Designing a nanobody against a transthyretin-like family protein from Rhabditida

Target, a transthyretin-like family protein from Rhabditida: MMSGNRILLFCTMRILTYRHYVLYSFYLLLSLVSATAAFRTQSAAVKGVLMCGDKPLADTKVKLWDNDAGPDLDDLLEEGHTDSQGRFHLSGHTSELTTIDPILKIYHDCDDGIMPCQRKVSFIIPDSYVSSGGTPTKTFDIGTVNMQIVFKAEERDCLNR

Starting nanobody: QVQLQESGGGLVQAGGSLRLSCATSTHLDDIKRVAWFRQAPGKEREFVAVLNLGSGYTDYANSVKNRFTISRDNAKNTVYLQMNSLKPEDTAVYYCAASLEAGYGSDPEEYDNWGQGTQVTVSS

Both the structures and the binding outcomes described here come from a structure prediction model; none has been measured in an assay. Residues are numbered sequentially along each chain as shown.

1. The first mutant is S55V/A102I/Y104W, which changes one residue in the second binding loop (CDR2) and two in the third (CDR3). It scores below the starting design, which remains the best design so far. All three mutations make the side chain larger or more water-repelling. The model finds no trustworthy placement on the target for either design, so there are no reliable contacts to compare. The result counts against the trio as a whole, without showing which member is at fault.

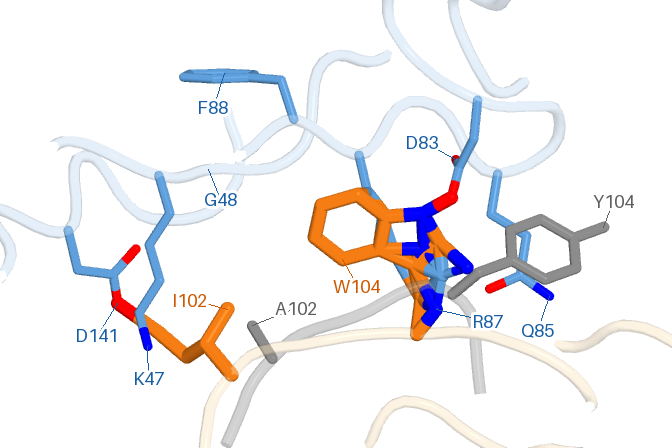
Y104W and A102I, with the old side chains gray, the new ones orange and the target's residues blue, including D83, R87 and F88. The close-ups each come from a single predicted structure, whose polar contacts are dashed; the text follows the consensus of the predictions, so the two can differ.

2. P108V swaps a rigid proline in the binder's CDR3 for valine, a branched, greasy residue. This mutant is predicted to strengthen binding and becomes the best design so far. V108 itself makes no lasting contact with the target, so direct contact doesn't explain the gain. Proline restricts the backbone more than valine does, so the change may act through the shape of the loop, though the contacts can't confirm that. The new design does have a pose clear enough to read, and the next mutants can be compared with it.

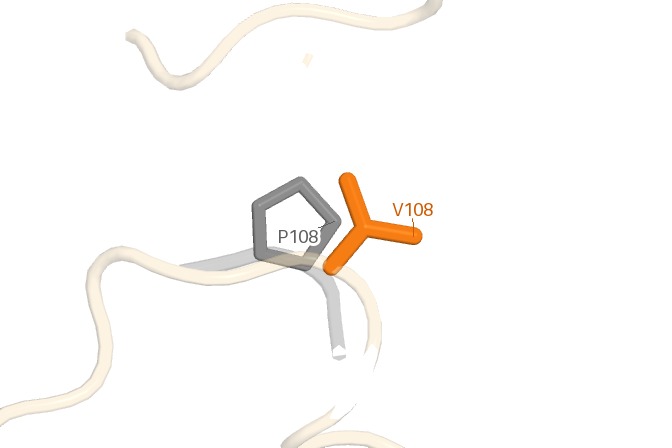
P108V in CDR3, where no target residue is close enough to be drawn.

3. Y104M trades an aromatic CDR3 side chain for a flexible, unbranched one. The mutant scores far below the best design so far, so Y104 stays. In that design, the binder's Y104 lies against the target's D83, R87 and F88: an acid, a base and an aromatic ring. With methionine, the model no longer commits to a binding pose. Methionine is greasy but has neither a ring nor a hydroxyl group, and losing those is a likely part of the problem.

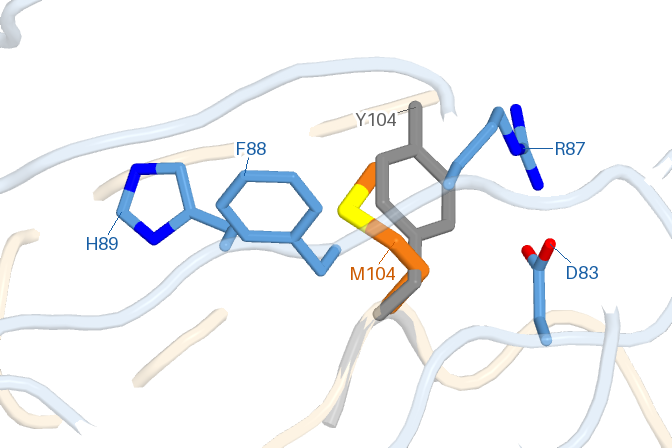
Y104M beside the target's D83, R87, F88 and H89.

4. S106A removes a hydroxyl group from the binder's CDR3. It is predicted to strengthen binding, and the mutant is the new best design so far. This is surprising at first sight, because S106 had hydrogen bonds to the target's D83 and R87, while A106 only grazes them. Elsewhere, the binder's Y57 picks up a hydrogen bond to the target's K47, which may offset part of the loss. The contacts alone don't account for the gain, but they do show that a hydrogen bond in a model is not always worth keeping.

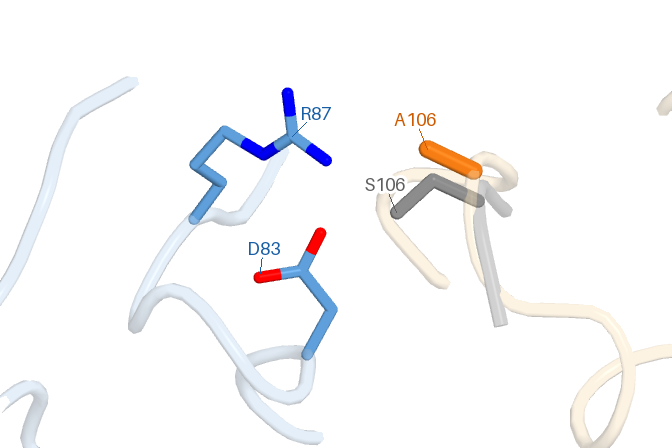
S106A beside the target's D83 and R87.

5. Y104E puts a negative charge where the tyrosine was. Predicted binding weakens greatly, and the best design so far keeps Y104. That tyrosine still rests on the target's D83, R87 and F88, whereas the glutamate version has no dependable pose. Glutamate could in principle attract R87, but it would also sit in a neighborhood containing the negative D83, and it has no ring to offer F88. The loss of the ring is probably important.

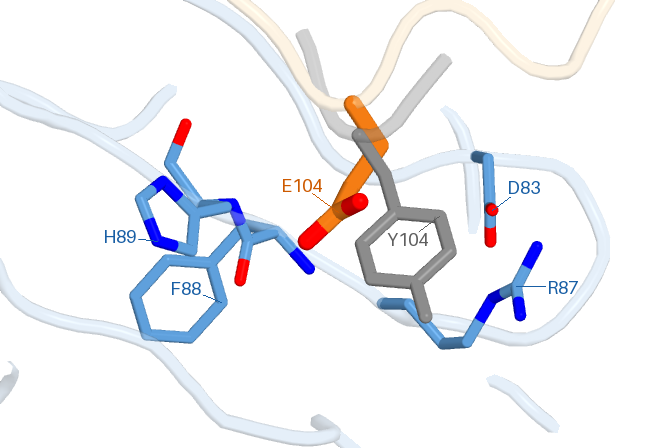
Y104E beside the target's D83, R87, F88 and H89.

6. Y104W keeps an aromatic ring at this position but makes it larger. The mutant scores below the best design so far, by a plain margin rather than a large one, and is not carried forward. The tyrosine's contacts with the target's D83, R87 and F88 can't be traced in the mutant, whose placement is uncertain. Since tryptophan is aromatic too, a ring alone is evidently not enough in the model; the extra bulk may be what fits poorly.

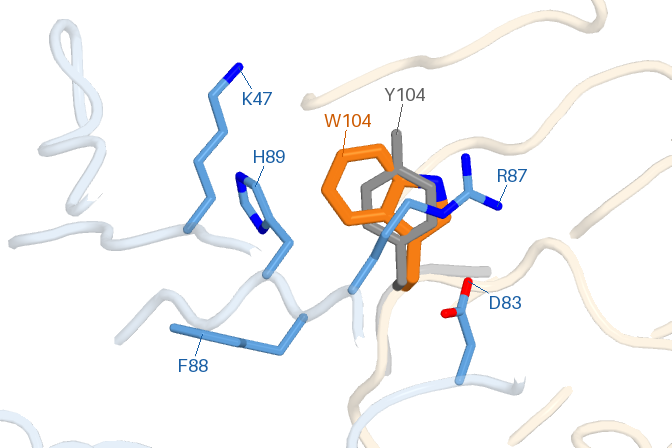
Y104W near the target's K47, D83, R87, F88 and H89.

7. S55M/A102W/Y104S enlarges two small binder residues and shrinks a large one. Together these mutations are predicted to weaken binding severely, so the best design so far is unchanged. Before the change, S55 touches the target's P136, A102 sits against E78, and Y104 covers D83, R87 and F88. Afterward no reliable interface remains. Serine at 104 gives up the aromatic surface, which may contribute, but the three mutations arrive together and their effects can't be separated.

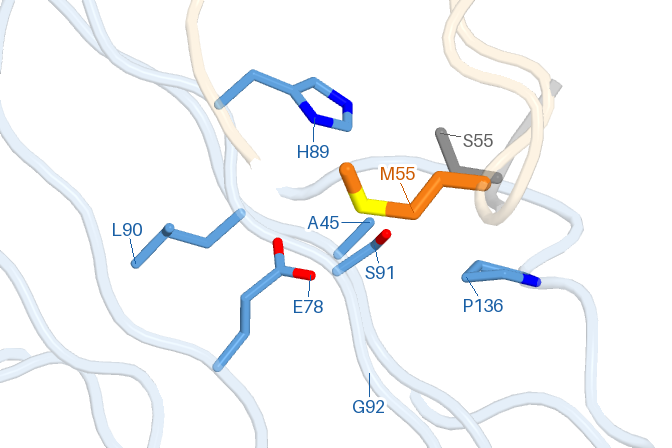
S55M, with the mutant laid onto the earlier design's pose, near the target's E78, H89, S91 and P136.

8. S55N tests a single mutation in CDR2, replacing a small polar residue with a larger polar one. It scores below the best design so far, and S55 is retained. The serine rests against the target's P136, a contact that is not recovered with any confidence in the mutant. Both residues are polar, so the added size of asparagine is a reasonable suspect.

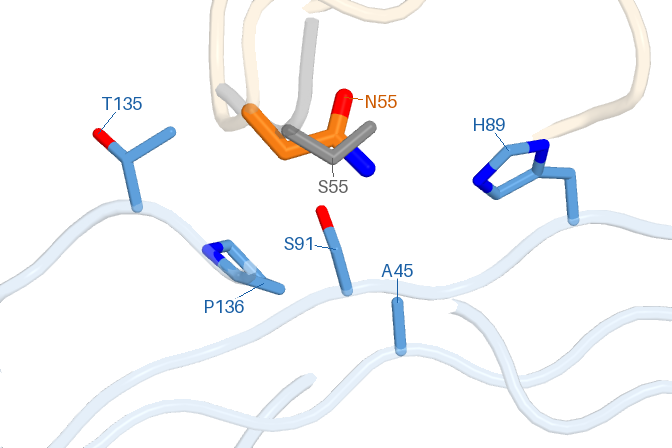
S55N near the target's H89, S91, T135 and P136.

9. N52Y places a bulky aromatic residue in CDR2. Binding is predicted to weaken, and the best design so far keeps N52. The asparagine has a hydrogen bond to the target's H89; with tyrosine, no firm pose survives in which to look for a replacement. Tyrosine can also form hydrogen bonds, so its much greater size may matter more here than any lack of polarity.

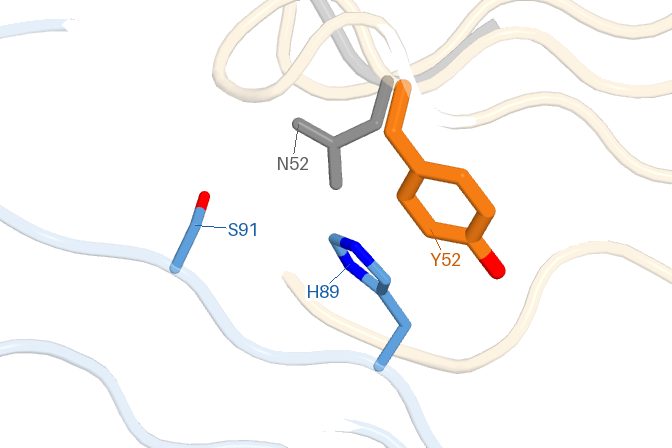
N52Y beside the target's H89 and S91.

10. A106V adds a little greasy bulk at the CDR3 position that became alanine earlier. The mutant falls below the best design so far, which goes on with A106. The alanine only skims the target's D83 and R87, and valine does not yield a settled pose. The added bulk, which is also water-repelling beside two charged residues, is a plausible reason.

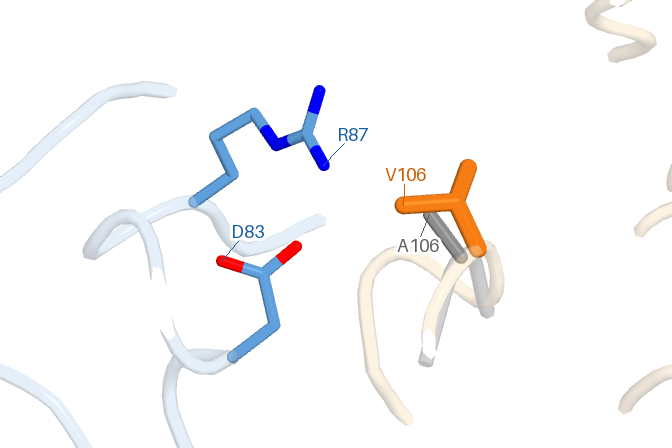
A106V beside the target's D83 and R87.

11. Y104D brings in a short, negatively charged side chain. It scores far below the best design so far and is set aside. The tyrosine's broad contact with the target's D83, R87 and F88 gives way to an unresolved placement. Aspartate is smaller than tyrosine and has no ring, so it can't cover the same surface, and its charge matches that of D83.

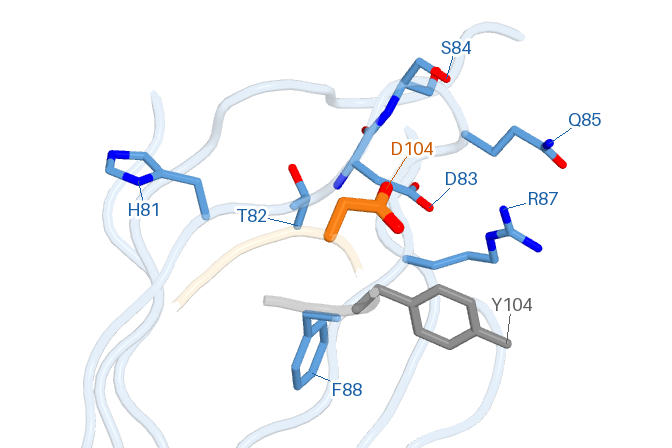
Y104D, with the mutant laid onto the earlier design's pose, near the target's D83, R87 and F88.

12. Y104H offers a smaller ring that can also form hydrogen bonds. The model predicts a large loss of binding, leaving the best design so far as it was. Again the contacts with the target's D83, R87 and F88 are no longer seen in any pose the model trusts. Histidine is both aromatic and polar, so those qualities are not sufficient by themselves; its smaller, more polar ring may cover too little of F88.

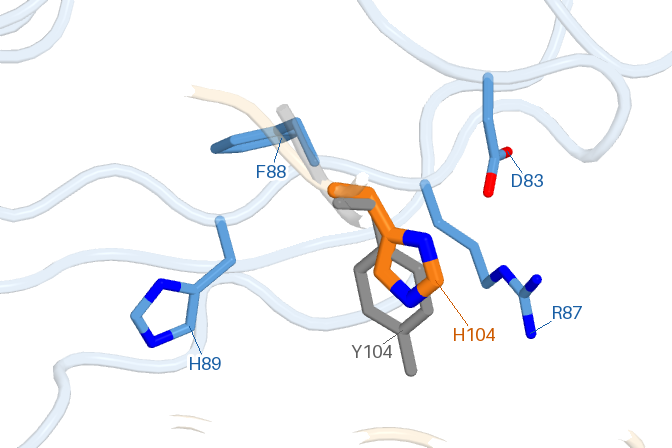
Y104H beside the target's D83, R87, F88 and H89.

13. D107L replaces an acid in the binder's CDR3 with a greasy side chain of similar size. The mutant scores far below the best design so far, and D107 remains. The aspartate has an awkward neighbor, the target's equally negative D83, but it also hydrogen-bonds to S84 and to that residue's backbone. Leucine's side chain can't form hydrogen bonds, and this probably outweighs any relief from the like charges.

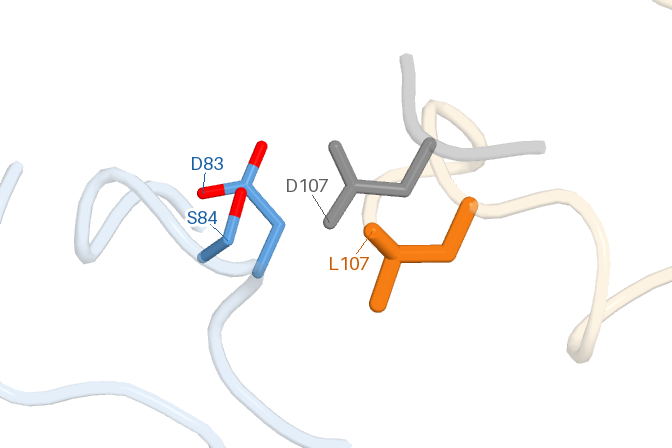
D107L beside the target's D83 and S84.

14. N52G/G54H/G103N changes two residues in CDR2 and one in CDR3. It is predicted to strengthen binding by a large margin and becomes the best design so far. G52 gives up the hydrogen bond to the target's H89 and touches nothing steadily. H54, where a glycine had made only faint contact, now lies against S91, G92 and H93 and hydrogen-bonds to S91 and the backbone of G134. N103 still makes only light contact, with G80 and H81. Other binder residues shift as well: R33 hydrogen-bonds to the backbone of H89, D59 forms a salt bridge with R87, and Y104 extends onto H89. In exchange, S55 loses its packing on P136 and Y57 its contacts with K47. The new histidine contacts are a likely contributor, but the three mutations were not tested apart.

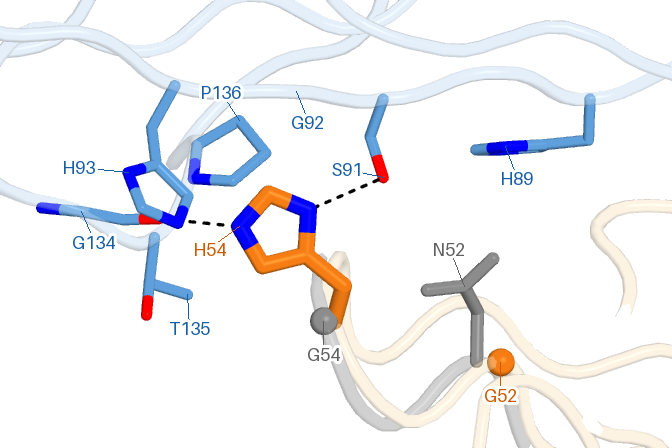
G54H and N52G near the target's H89, S91, G92, H93 and G134.

15. S55H/Y57D/Y104W alters two CDR2 residues and the CDR3 tyrosine. The mutant scores far below the best design so far, so none of the three is kept. In that design, S55 lightly touches the target's H89, S91 and P136, Y57 packs on H89, and Y104 spans D83, R87, F88 and H89. The mutant has no pose firm enough to show what replaces them. Two tyrosines that contact H89 are changed at once, which may be costly, but the blame can't be divided.

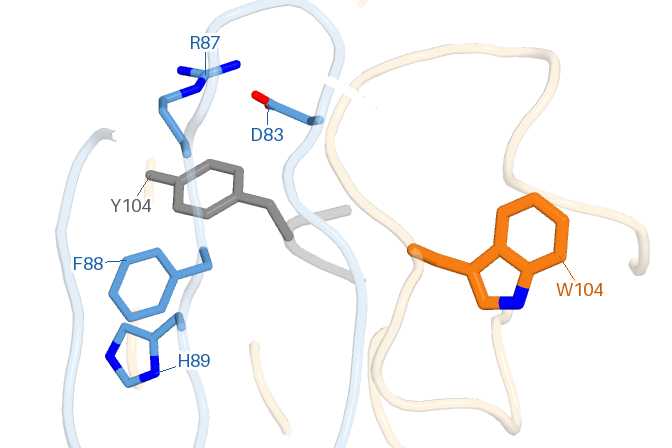
Y104W, with the mutant laid onto the earlier design's pose, beside the target's D83, R87, F88 and H89.

16. H54Y exchanges the histidine in CDR2 for a larger aromatic residue. It is predicted to weaken binding, and H54 stays. Here the mutant's contacts can be read: Y54 still packs on the target's S91, G92 and H93, adds G134, keeps a hydrogen bond to the backbone of G134 and gains one to H93. What it lacks is the hydrogen bond to S91. That loss may matter, but the contacts otherwise look just as rich and don't clearly explain the drop.

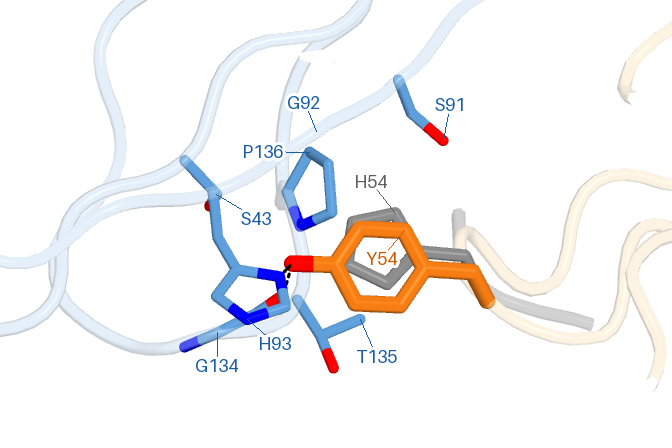
H54Y near the target's S91, G92, H93, G134 and P136.

The overall best is therefore the N52G/G54H/G103N mutant, which also carries P108V and S106A. It is predicted to bind far better than the starting design, with a confidently modelled interface.

Best design: QVQLQESGGGLVQAGGSLRLSCATSTHLDDIKRVAWFRQAPGKEREFVAVLGLHSGYTDYANSVKNRFTISRDNAKNTVYLQMNSLKPEDTAVYYCAASLEANYGADVEEYDNWGQGTQVTVSS

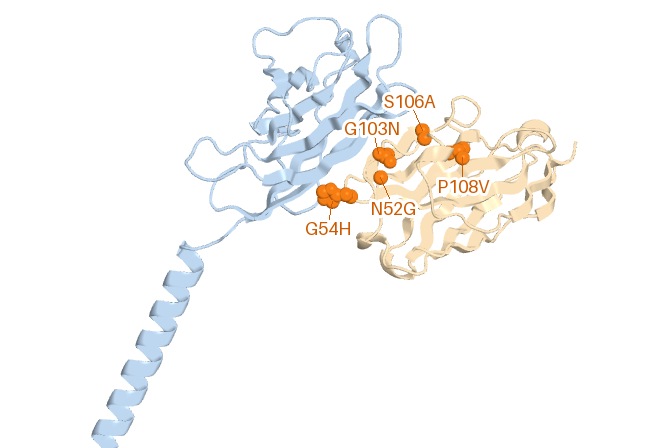
The whole complex, with the target pale blue, the binder pale orange and the side chains that differ from the start shown as orange spheres.

What this target wants from a binder, as far as the predictions show, is a mixed surface of rings, charges and hydrogen bonds. Position 104 is the clearest case. They favor tyrosine there, against the target's D83, R87, F88 and H89; methionine, glutamate, aspartate, histidine and tryptophan each score lower when tried alone, tryptophan by less than the others. At 107, they favor an aspartate that can hydrogen-bond to S84, despite the nearby D83, over a greasy leucine.

In CDR2, histidine at 54 suits the stretch from S91 to H93 and the backbone of G134, and is preferred to tyrosine. Its advantage over glycine was seen only alongside two other mutations. Small residues look safer at 52, 55 and 106: tyrosine at 52, asparagine at 55 and valine at 106 all score lower. Larger residues at 102 also failed, but only in company, so that lesson is weaker. At 108, valine is favored over proline without touching the target.

The best model also relies on charge pairing, K32 with the target's E78 and D59 with R87, on R33 bonding to the backbone of H89, and on Y57 packing against H89. K32, R33 and D59 were never varied, and Y57 only in a group, so keeping them is a sensible default rather than a tested rule. The predictions advise against adding bulk where a small residue already fits, and against judging a mutation by its count of hydrogen bonds alone.